Designing a minibinder for an Aquabacterium repeat protein

The target is a tetratricopeptide repeat-containing protein from Aquabacterium, possibly just one domain of it.

Target sequence: MDTRPDDTDVLGWQQLTRRANRCMALRQYAAARQLYREALWEAERLLEKAVRYDEPPKTGWDALLAAWVVSHHNMADLLDVLDDYPHAHEHLSQAHEGIMKLLQNGAESGPVSQALHHAHRTRAALMQFVARHPGFPGDEGHAGWPALASDLSTELSADAGPGATPRLPPLC

The binder is a 66-residue helical miniprotein that starts as: MSFAEKHYDTFKQLLKIALKKNFRSEELMQDVLRLALIRNTGEPPGYEDFMKAFAAIKAEILEEEA

Predicted starting complex, target first:
Amino acid sequence: MDTRPDDTDVLGWQQLTRRANRCMALRQYAAARQLYREALWEAERLLEKAVRYDEPPKTGWDALLAAWVVSHHNMADLLDVLDDYPHAHEHLSQAHEGIMKLLQNGAESGPVSQALHHAHRTRAALMQFVARHPGFPGDEGHAGWPALASDLSTELSADAGPGATPRLPPLC
Amino acid sequence: MSFAEKHYDTFKQLLKIALKKNFRSEELMQDVLRLALIRNTGEPPGYEDFMKAFAAIKAEILEEEA
């Protein structure tokens, strides 16, 4: 069993994305949304495996980072068509923040070089989104995904009670 | 061992909490739940594994509350 991603893993992502693009072109937005979402989760899984092993698949870092960024941007484009601007913006933010984390975490020279290419793209996509939607985002008050996920984690600890809480160092 | 098998209790506890929240859609709930799972377990679930577990555990919770 291969412990690292390989070229066959990327093929699955490519097939999902092609199917989603066809649905998008046919204005079958519900189907496109589902397929783009599945493609995004697959690209993210592959990227996290490659980072864990500090080694990309045989297709290389650029292809893997591109698949992940494109998947977020495809979701954002679809959500923009559907007028779901907070959700679209969250995808653009996730793509940019993830690329910036790769740069900040001291990736090897190859991954850092490829991440820089994508950092310009993800920043530009955010800037273009804000330009297209001048009333967004400072008016809504909607919590983003990270804040909502933190709410769940906080309630998990509270619901579990003190006796059920895992023993952790005092600084946690 | 699948993600859902390794992290079943955490998954179920977080899903119980998520079902009490007023999410605009199940998709948003799933996206947020995924992030919470990653933060609490340290690993991302695969799409198929997550979706099967989400459906099964949601059904369990609803049956328990019926």
């Amino acid at each position: 069993m291969d412990t690292r991603p390989d070229d066959t893993d990327v093929l699955g992502w490519q097939q999902l994305t092609r199917r989603a693009n066809r649905c998008m072109a046919l204005r079958q937005y519900a189907a496109a949304r589902q397929l783009y979402r599945e493609a995004l989760w697959e690209a993210e899984r592959l990227l996290e495996k490659a980072v864990r092993y500090d080694e990309p698949p045989k297709t290389g870092w650029d292809a893997l980072l591109a698949a992940w960024v494109v998947s977020h941007h495809n979701m954002a484009d679809l959500l923009d068509v559907l007028d779901d601007y907070p959700h679209a913006h969250e995808h653009l933010s996730q793509a940019h923040e993830g690329i910036m984390k790769l740069l900040q975490n001291g990736a090897e020279s190859g991954p850092v070089s490829q991440a820089l290419h994508h950092a310009h793209r993800t920043r530009a996509a955010l800037m273009q989104f804000v330009a297209r939607h001048p009333g967004f985002p400072g008016d809504e008050g909607h919590a983003g995904w990270p804040a909502l996920a933190s709410d769940l984690s906080t309630e998990l600890s509270a619901d579990a009670g003190p006796g059920a809480t895992p023993r952790l160092p005092p600084l946690c | 061992m699948s993600f859902a098998e390794k992290h079943y209790d955490t998954f179920k506890q977080l899903l119980k909490i998520a079902l009490k929240k007023n999410f605009r859609s199940e998709e948003l709930m799933q996206d947020v739940l995924r992030l919470a799972l990653i933060r609490n377990t340290g690993e991302p679930p695969g799409y198929e594994d997550f979706m099967k577990a989400f459906a099964a555990i949601k059904a369990e919770i609803l049956e328990e509350e019926a």

The target's site is mostly helical, running through R37, W41 and E44 on one stretch and from W145 to L156 on another. Every structure and binding change described here is computed, not measured. Each trial alters the running best, initially the starting design.

1. Problem: What does F50L do in the binder's third helix? Solution: It gives a predicted loss. F50 lies against target W41, while the leucine variant cannot be placed reliably. An aromatic ring probably suits the flat tryptophan better than a branched side chain.

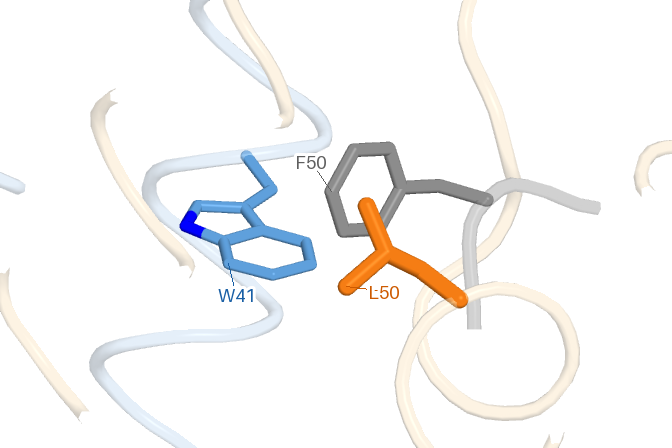
F50L beside target W41, with the old side chain gray, the new one orange and target residues blue. Only one of the repeated predictions is pictured each time, with dashes for its possible hydrogen bonds; the text follows the consensus of the predictions, so the two can differ.

2. Problem: How does R34A fare in the second helix? Solution: It is a far poorer predicted binder. R34 rests against target W41 and forms a salt bridge with target E44. The variant's pose is uncertain, but alanine has neither the reach nor the charge for these roles.

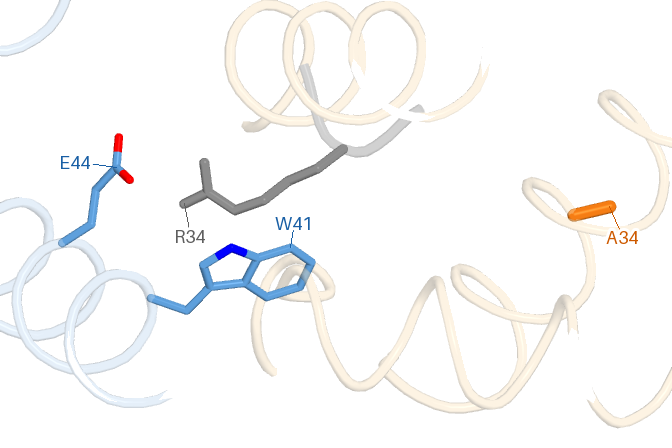
R34A laid onto the earlier design's pose, near target W41 and E44.

3. Problem: What follows from A18K/L35Q, spanning the first two helices? Solution: The pair underperforms in silico, with no dependable pose. A18 touches target L152, and L35 touches target W145. Polar replacements may suit these hydrophobic partners poorly, though either change could be responsible.

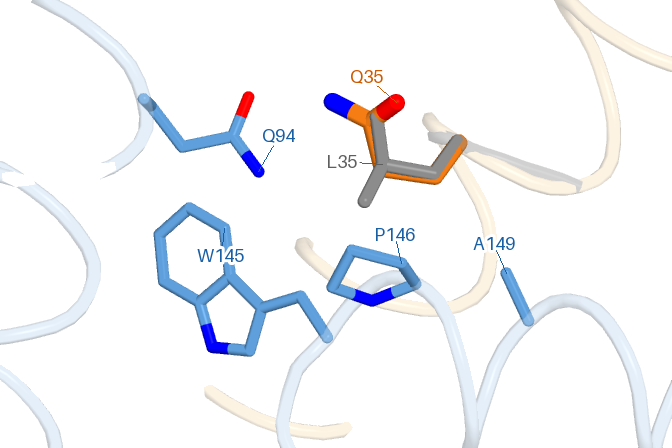
L35Q laid onto the earlier design's pose, near target W145, P146 and A149.

4. Problem: What happens with R39Q, late in the second helix? Solution: It brings a large predicted gain and becomes the running best. Arginine hydrogen-bonds to the target's P146 backbone and S150. Glutamine instead nestles against target A149 and bonds to S153, suggesting that a shorter, neutral amide fits this patch better.

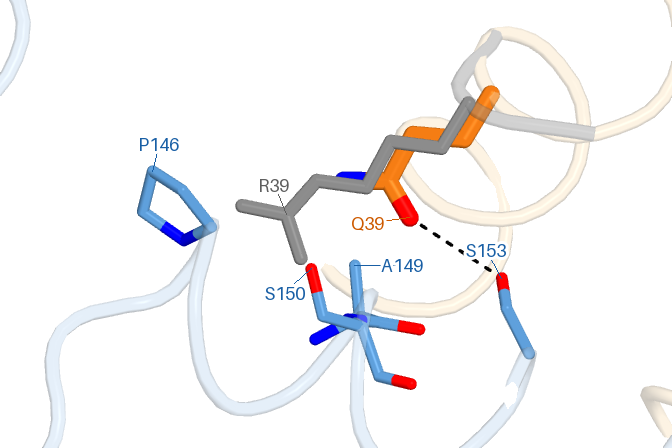
R39Q with target P146, A149, S150 and S153.

5. Problem: How does L14M/Q39R compare? Solution: It comes out far behind in the prediction. In the first helix, M14 keeps target L156 but loses L152. R39 regains its old contacts and sits near the like-charged target K101. Given trial 4, restoring arginine probably explains much of the loss.

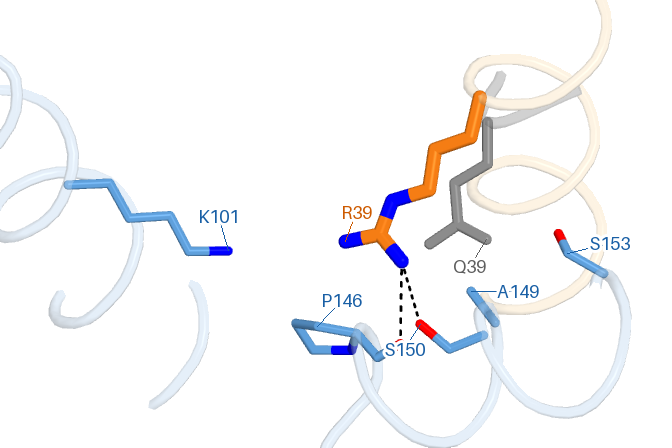
Q39R with target K101, P146, S150 and S153.

6. Problem: What about Q39T? Solution: The result is a large predicted loss. Threonine touches target R167 but gives up A149 and the S153 hydrogen bond. It is polar, yet apparently too short to stand in for glutamine.

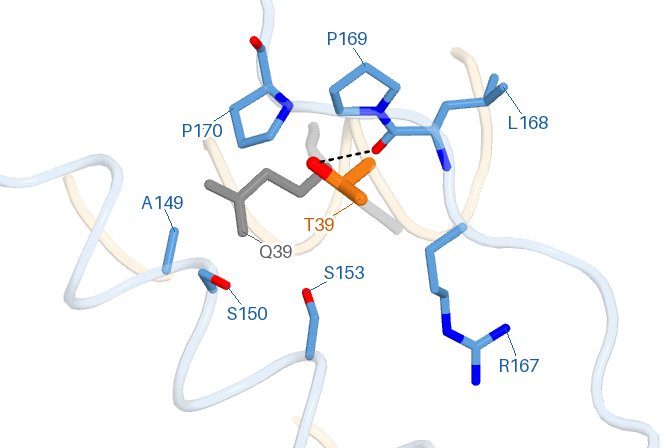
Q39T with target A149, S153 and R167.

7. Problem: Where does I17V/D31G leave the design? Solution: It underperforms badly in silico. V17, in the first helix, retains target L152, E155 and L156. G31, in the second, loses aspartate's contacts with target R37, H87 and W145. Glycine also tends to destabilize helices, making it the likelier, though unproven, cause.

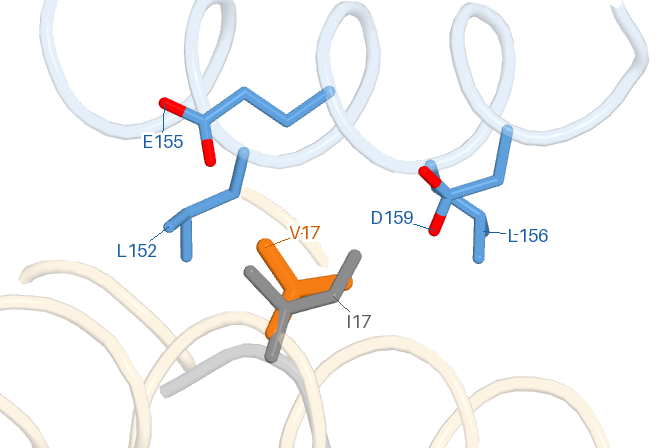
I17V with target L152, E155 and L156.

8. Problem: What does L28E/L33V do in the second helix? Solution: It is a better predicted binder and becomes the running best. E28 preserves leucine's contact with target W145 and adds a hydrogen bond to it, while position 33 only grazes target L152 either way. Binder Q39 gains a bond to target S150, and binder D31 loses its bond to target H87. The W145 bond may help, but neither change is tested alone.

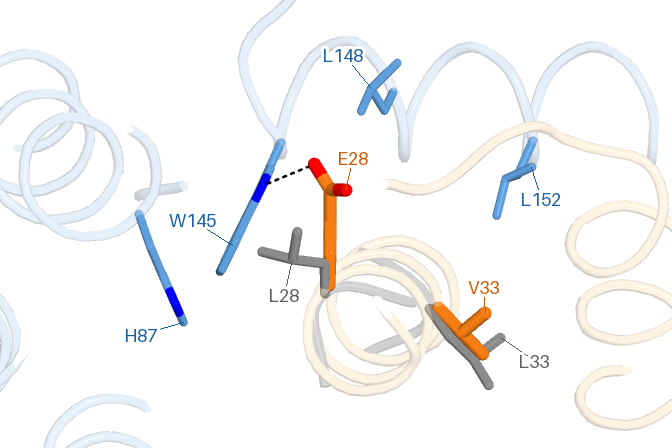
L28E/L33V with target W145 and L152.

9. Problem: How does L14M/V32M perform? Solution: It falls far behind in the prediction. M14 keeps target L152 and L156 this time. M32, in the second helix, holds target W145 and L148 but loses A149 and L152, and binder E28 leaves W145. Methionine may be too long for valine's niche, although M14 could contribute.

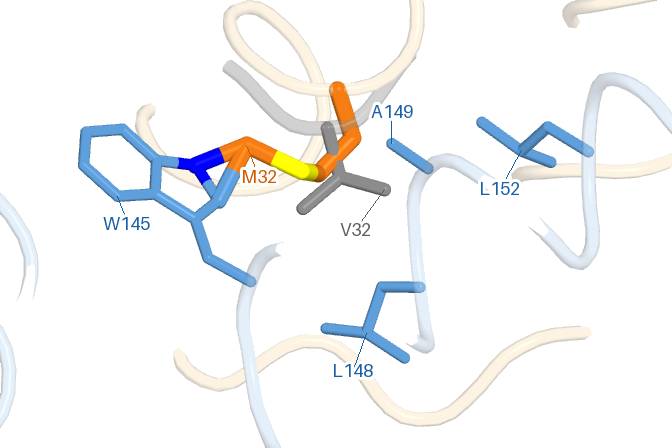
V32M with target W145, L148, A149 and L152.

10. Problem: What is the effect of K6R/N40T? Solution: A predicted gain makes it the running best. Position 6, in the first helix, has no lasting target contact before or after. At the second helix's end, T40 trades asparagine's bond to target S153 and contact with L156 for simple contact with S153. Binder I38 now reaches target E48, and binder Q39 bonds to the target's P146 backbone. The benefit may therefore come through neighbors.

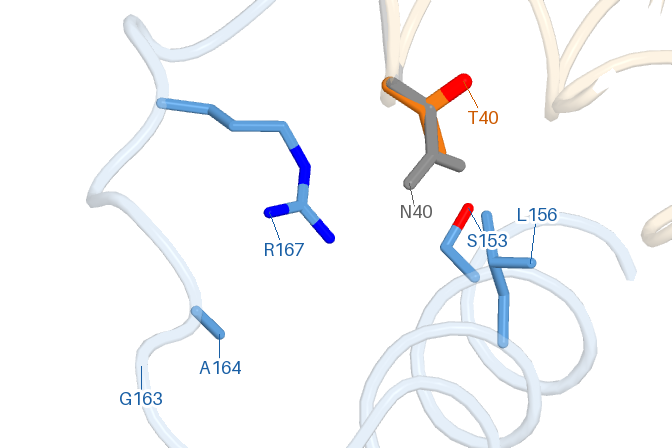
N40T with target S153 and L156.

11. Problem: How does R34F/Q39S turn out? Solution: It is a much poorer predicted binder, and its placement is unreliable. Phenylalanine cannot form arginine's salt bridge with target E44, and serine is probably too short for glutamine's hydrogen-bond network. Either could account for the result.

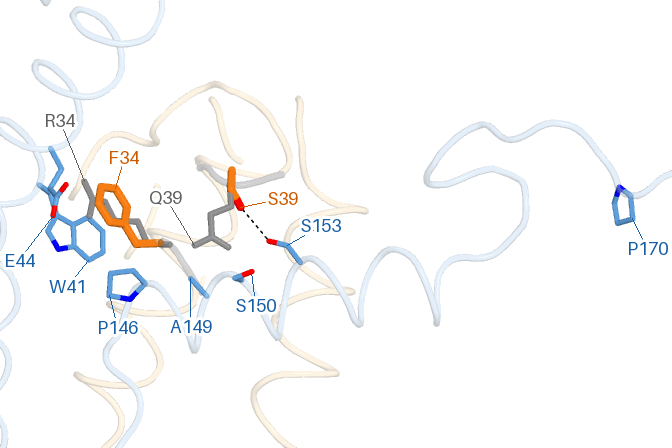
R34F/Q39S with target W41, E44, S150 and S153.

12. Problem: What comes of E28K/V32F? Solution: A large predicted loss follows, and the binder shifts. K28 leaves target W145 for a salt bridge with E90, while F32 retains only target L152. The binder's first helix also loses hydrophobic contacts. Both the charge reversal and the bulky ring could displace it.

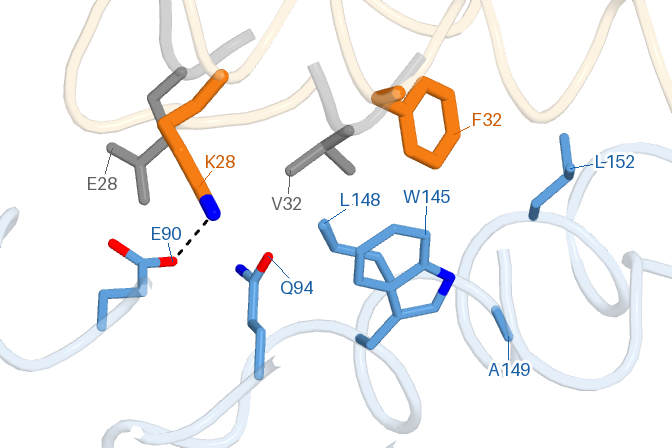
E28K/V32F with target E90, W145 and L152.

13. Problem: What does Q30Y do in the second helix? Solution: It strongly underperforms in silico. Glutamine hydrogen-bonds to target R37, whereas tyrosine merely brushes R37 and W41. The ring seems to offer little in exchange for the flexible amide's bond.

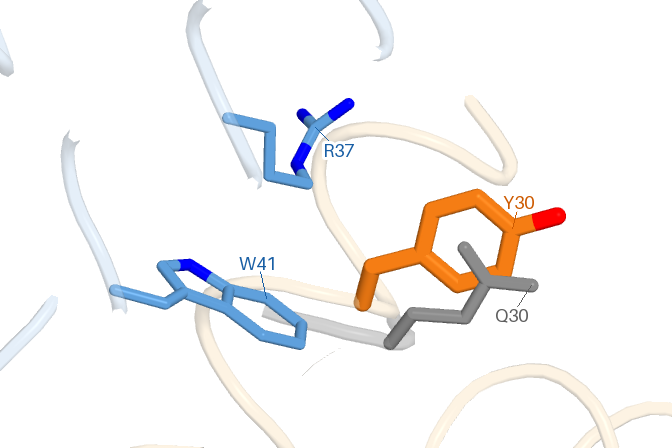
Q30Y with target R37 and W41.

14. Problem: How does L14I/M51K fare? Solution: It comes out behind in the prediction. I14 keeps target L156 but loses L152. In the third helix, K51 gives up methionine's contact with target W41 and only skims target Q34. Both reduce hydrophobic contact, so their effects cannot be separated.

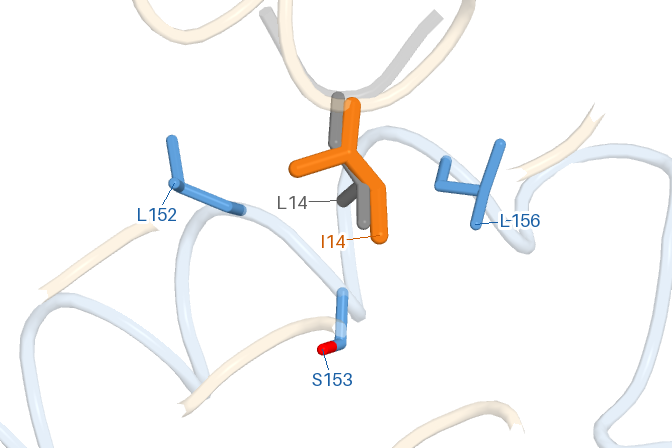
L14I with target L152 and L156.

15. Problem: What happens with D31N/F50Y? Solution: Predicted binding is about unchanged, and the running best stays. N31 replaces the salt bridge to target R37 with a hydrogen bond and still touches W145. Y50 remains against target W41, though binder M51 loses that contact. Preserving shape and aromatic character appears sufficient in this pair.

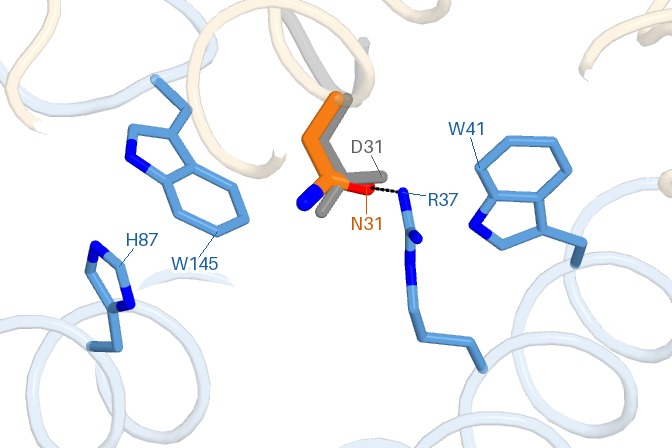
D31N with target R37 and W145.

16. Problem: What about R24V, in the loop between the first two helices? Solution: It is a poorer predicted binder. Arginine lies against target P86, while valine hardly reaches target H87. The lost reach may matter, though this small contact does not clearly explain the result.

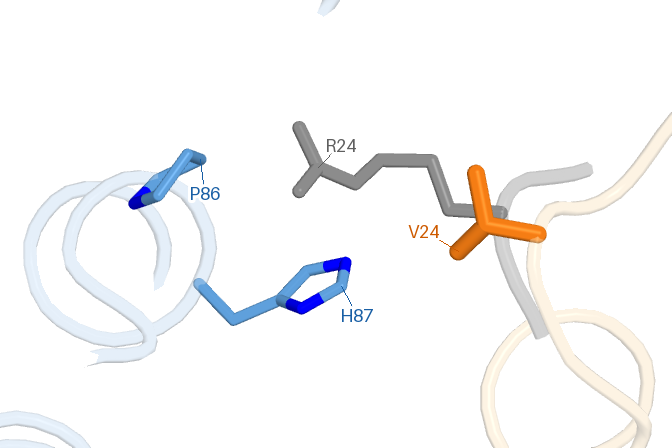
R24V with target P86 and H87.

17. Problem: How does E27D compare, early in the second helix? Solution: It gives a predicted loss. Aspartate keeps the salt bridges to target R33 and R37 but no longer touches H87, and binder I38 loses target E48. Length seems to matter here as well as charge.

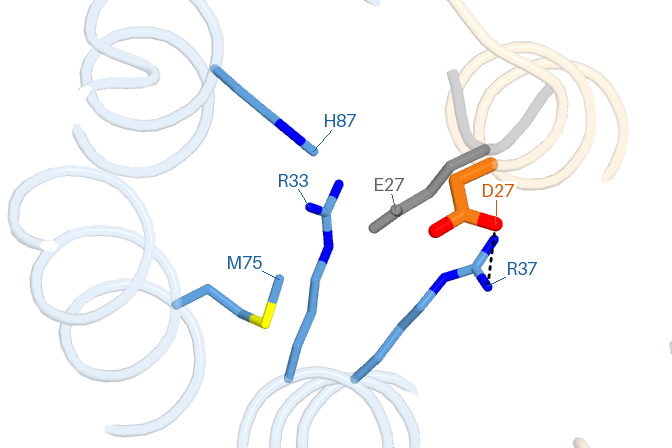
E27D with target R33, R37 and H87.

The overall best comes from trial 10 and carries K6R/L28E/L33V/R39Q/N40T. It is a far better predicted binder than the start, with a confidently modelled interface.

Final sequence: MSFAERHYDTFKQLLKIALKKNFRSEEEMQDVVRLALIQTTGEPPGYEDFMKAFAAIKAEILEEEA

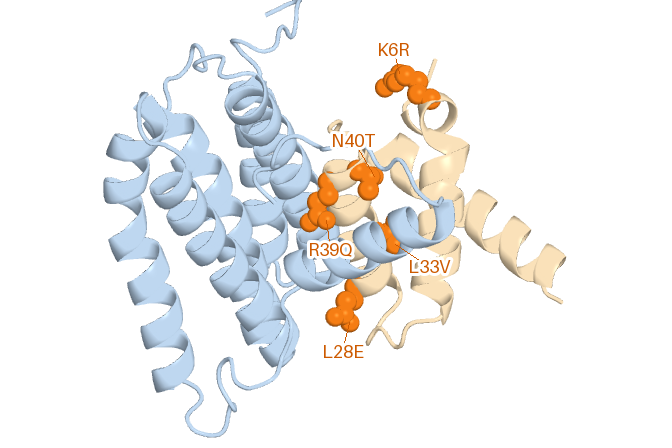
The final complex, with the target pale blue, the binder pale orange and side chains that differ from the start as orange spheres.

The predictions favor a binder whose second helix carries most of the interface. The clearest preference is glutamine at binder position 39, within hydrogen-bonding reach of the target's P146 backbone, S150 and S153. The target's hydrophobic stretch from W145 to L156 appears to suit binder L14, I17, L35 and a compact V32, with E28 bonding to W145 at its edge and T40 beside S153.

Across the site, target R33 and R37 favor a full-length glutamate at binder position 27, with Q30 and aspartate or asparagine at 31 also meeting R37. Target W41 and E44 favor binder R34, and W41 also suits an aromatic ring at 50 with M51 alongside. The predictions argue against arginine or short side chains at 39, removing R34 or R24, shortening E27 and putting tyrosine at 30. Less certainly, since they appear only in pairs, they also disfavor bulk at 32, glycine at 31 and polar replacements for the hydrophobic contacts.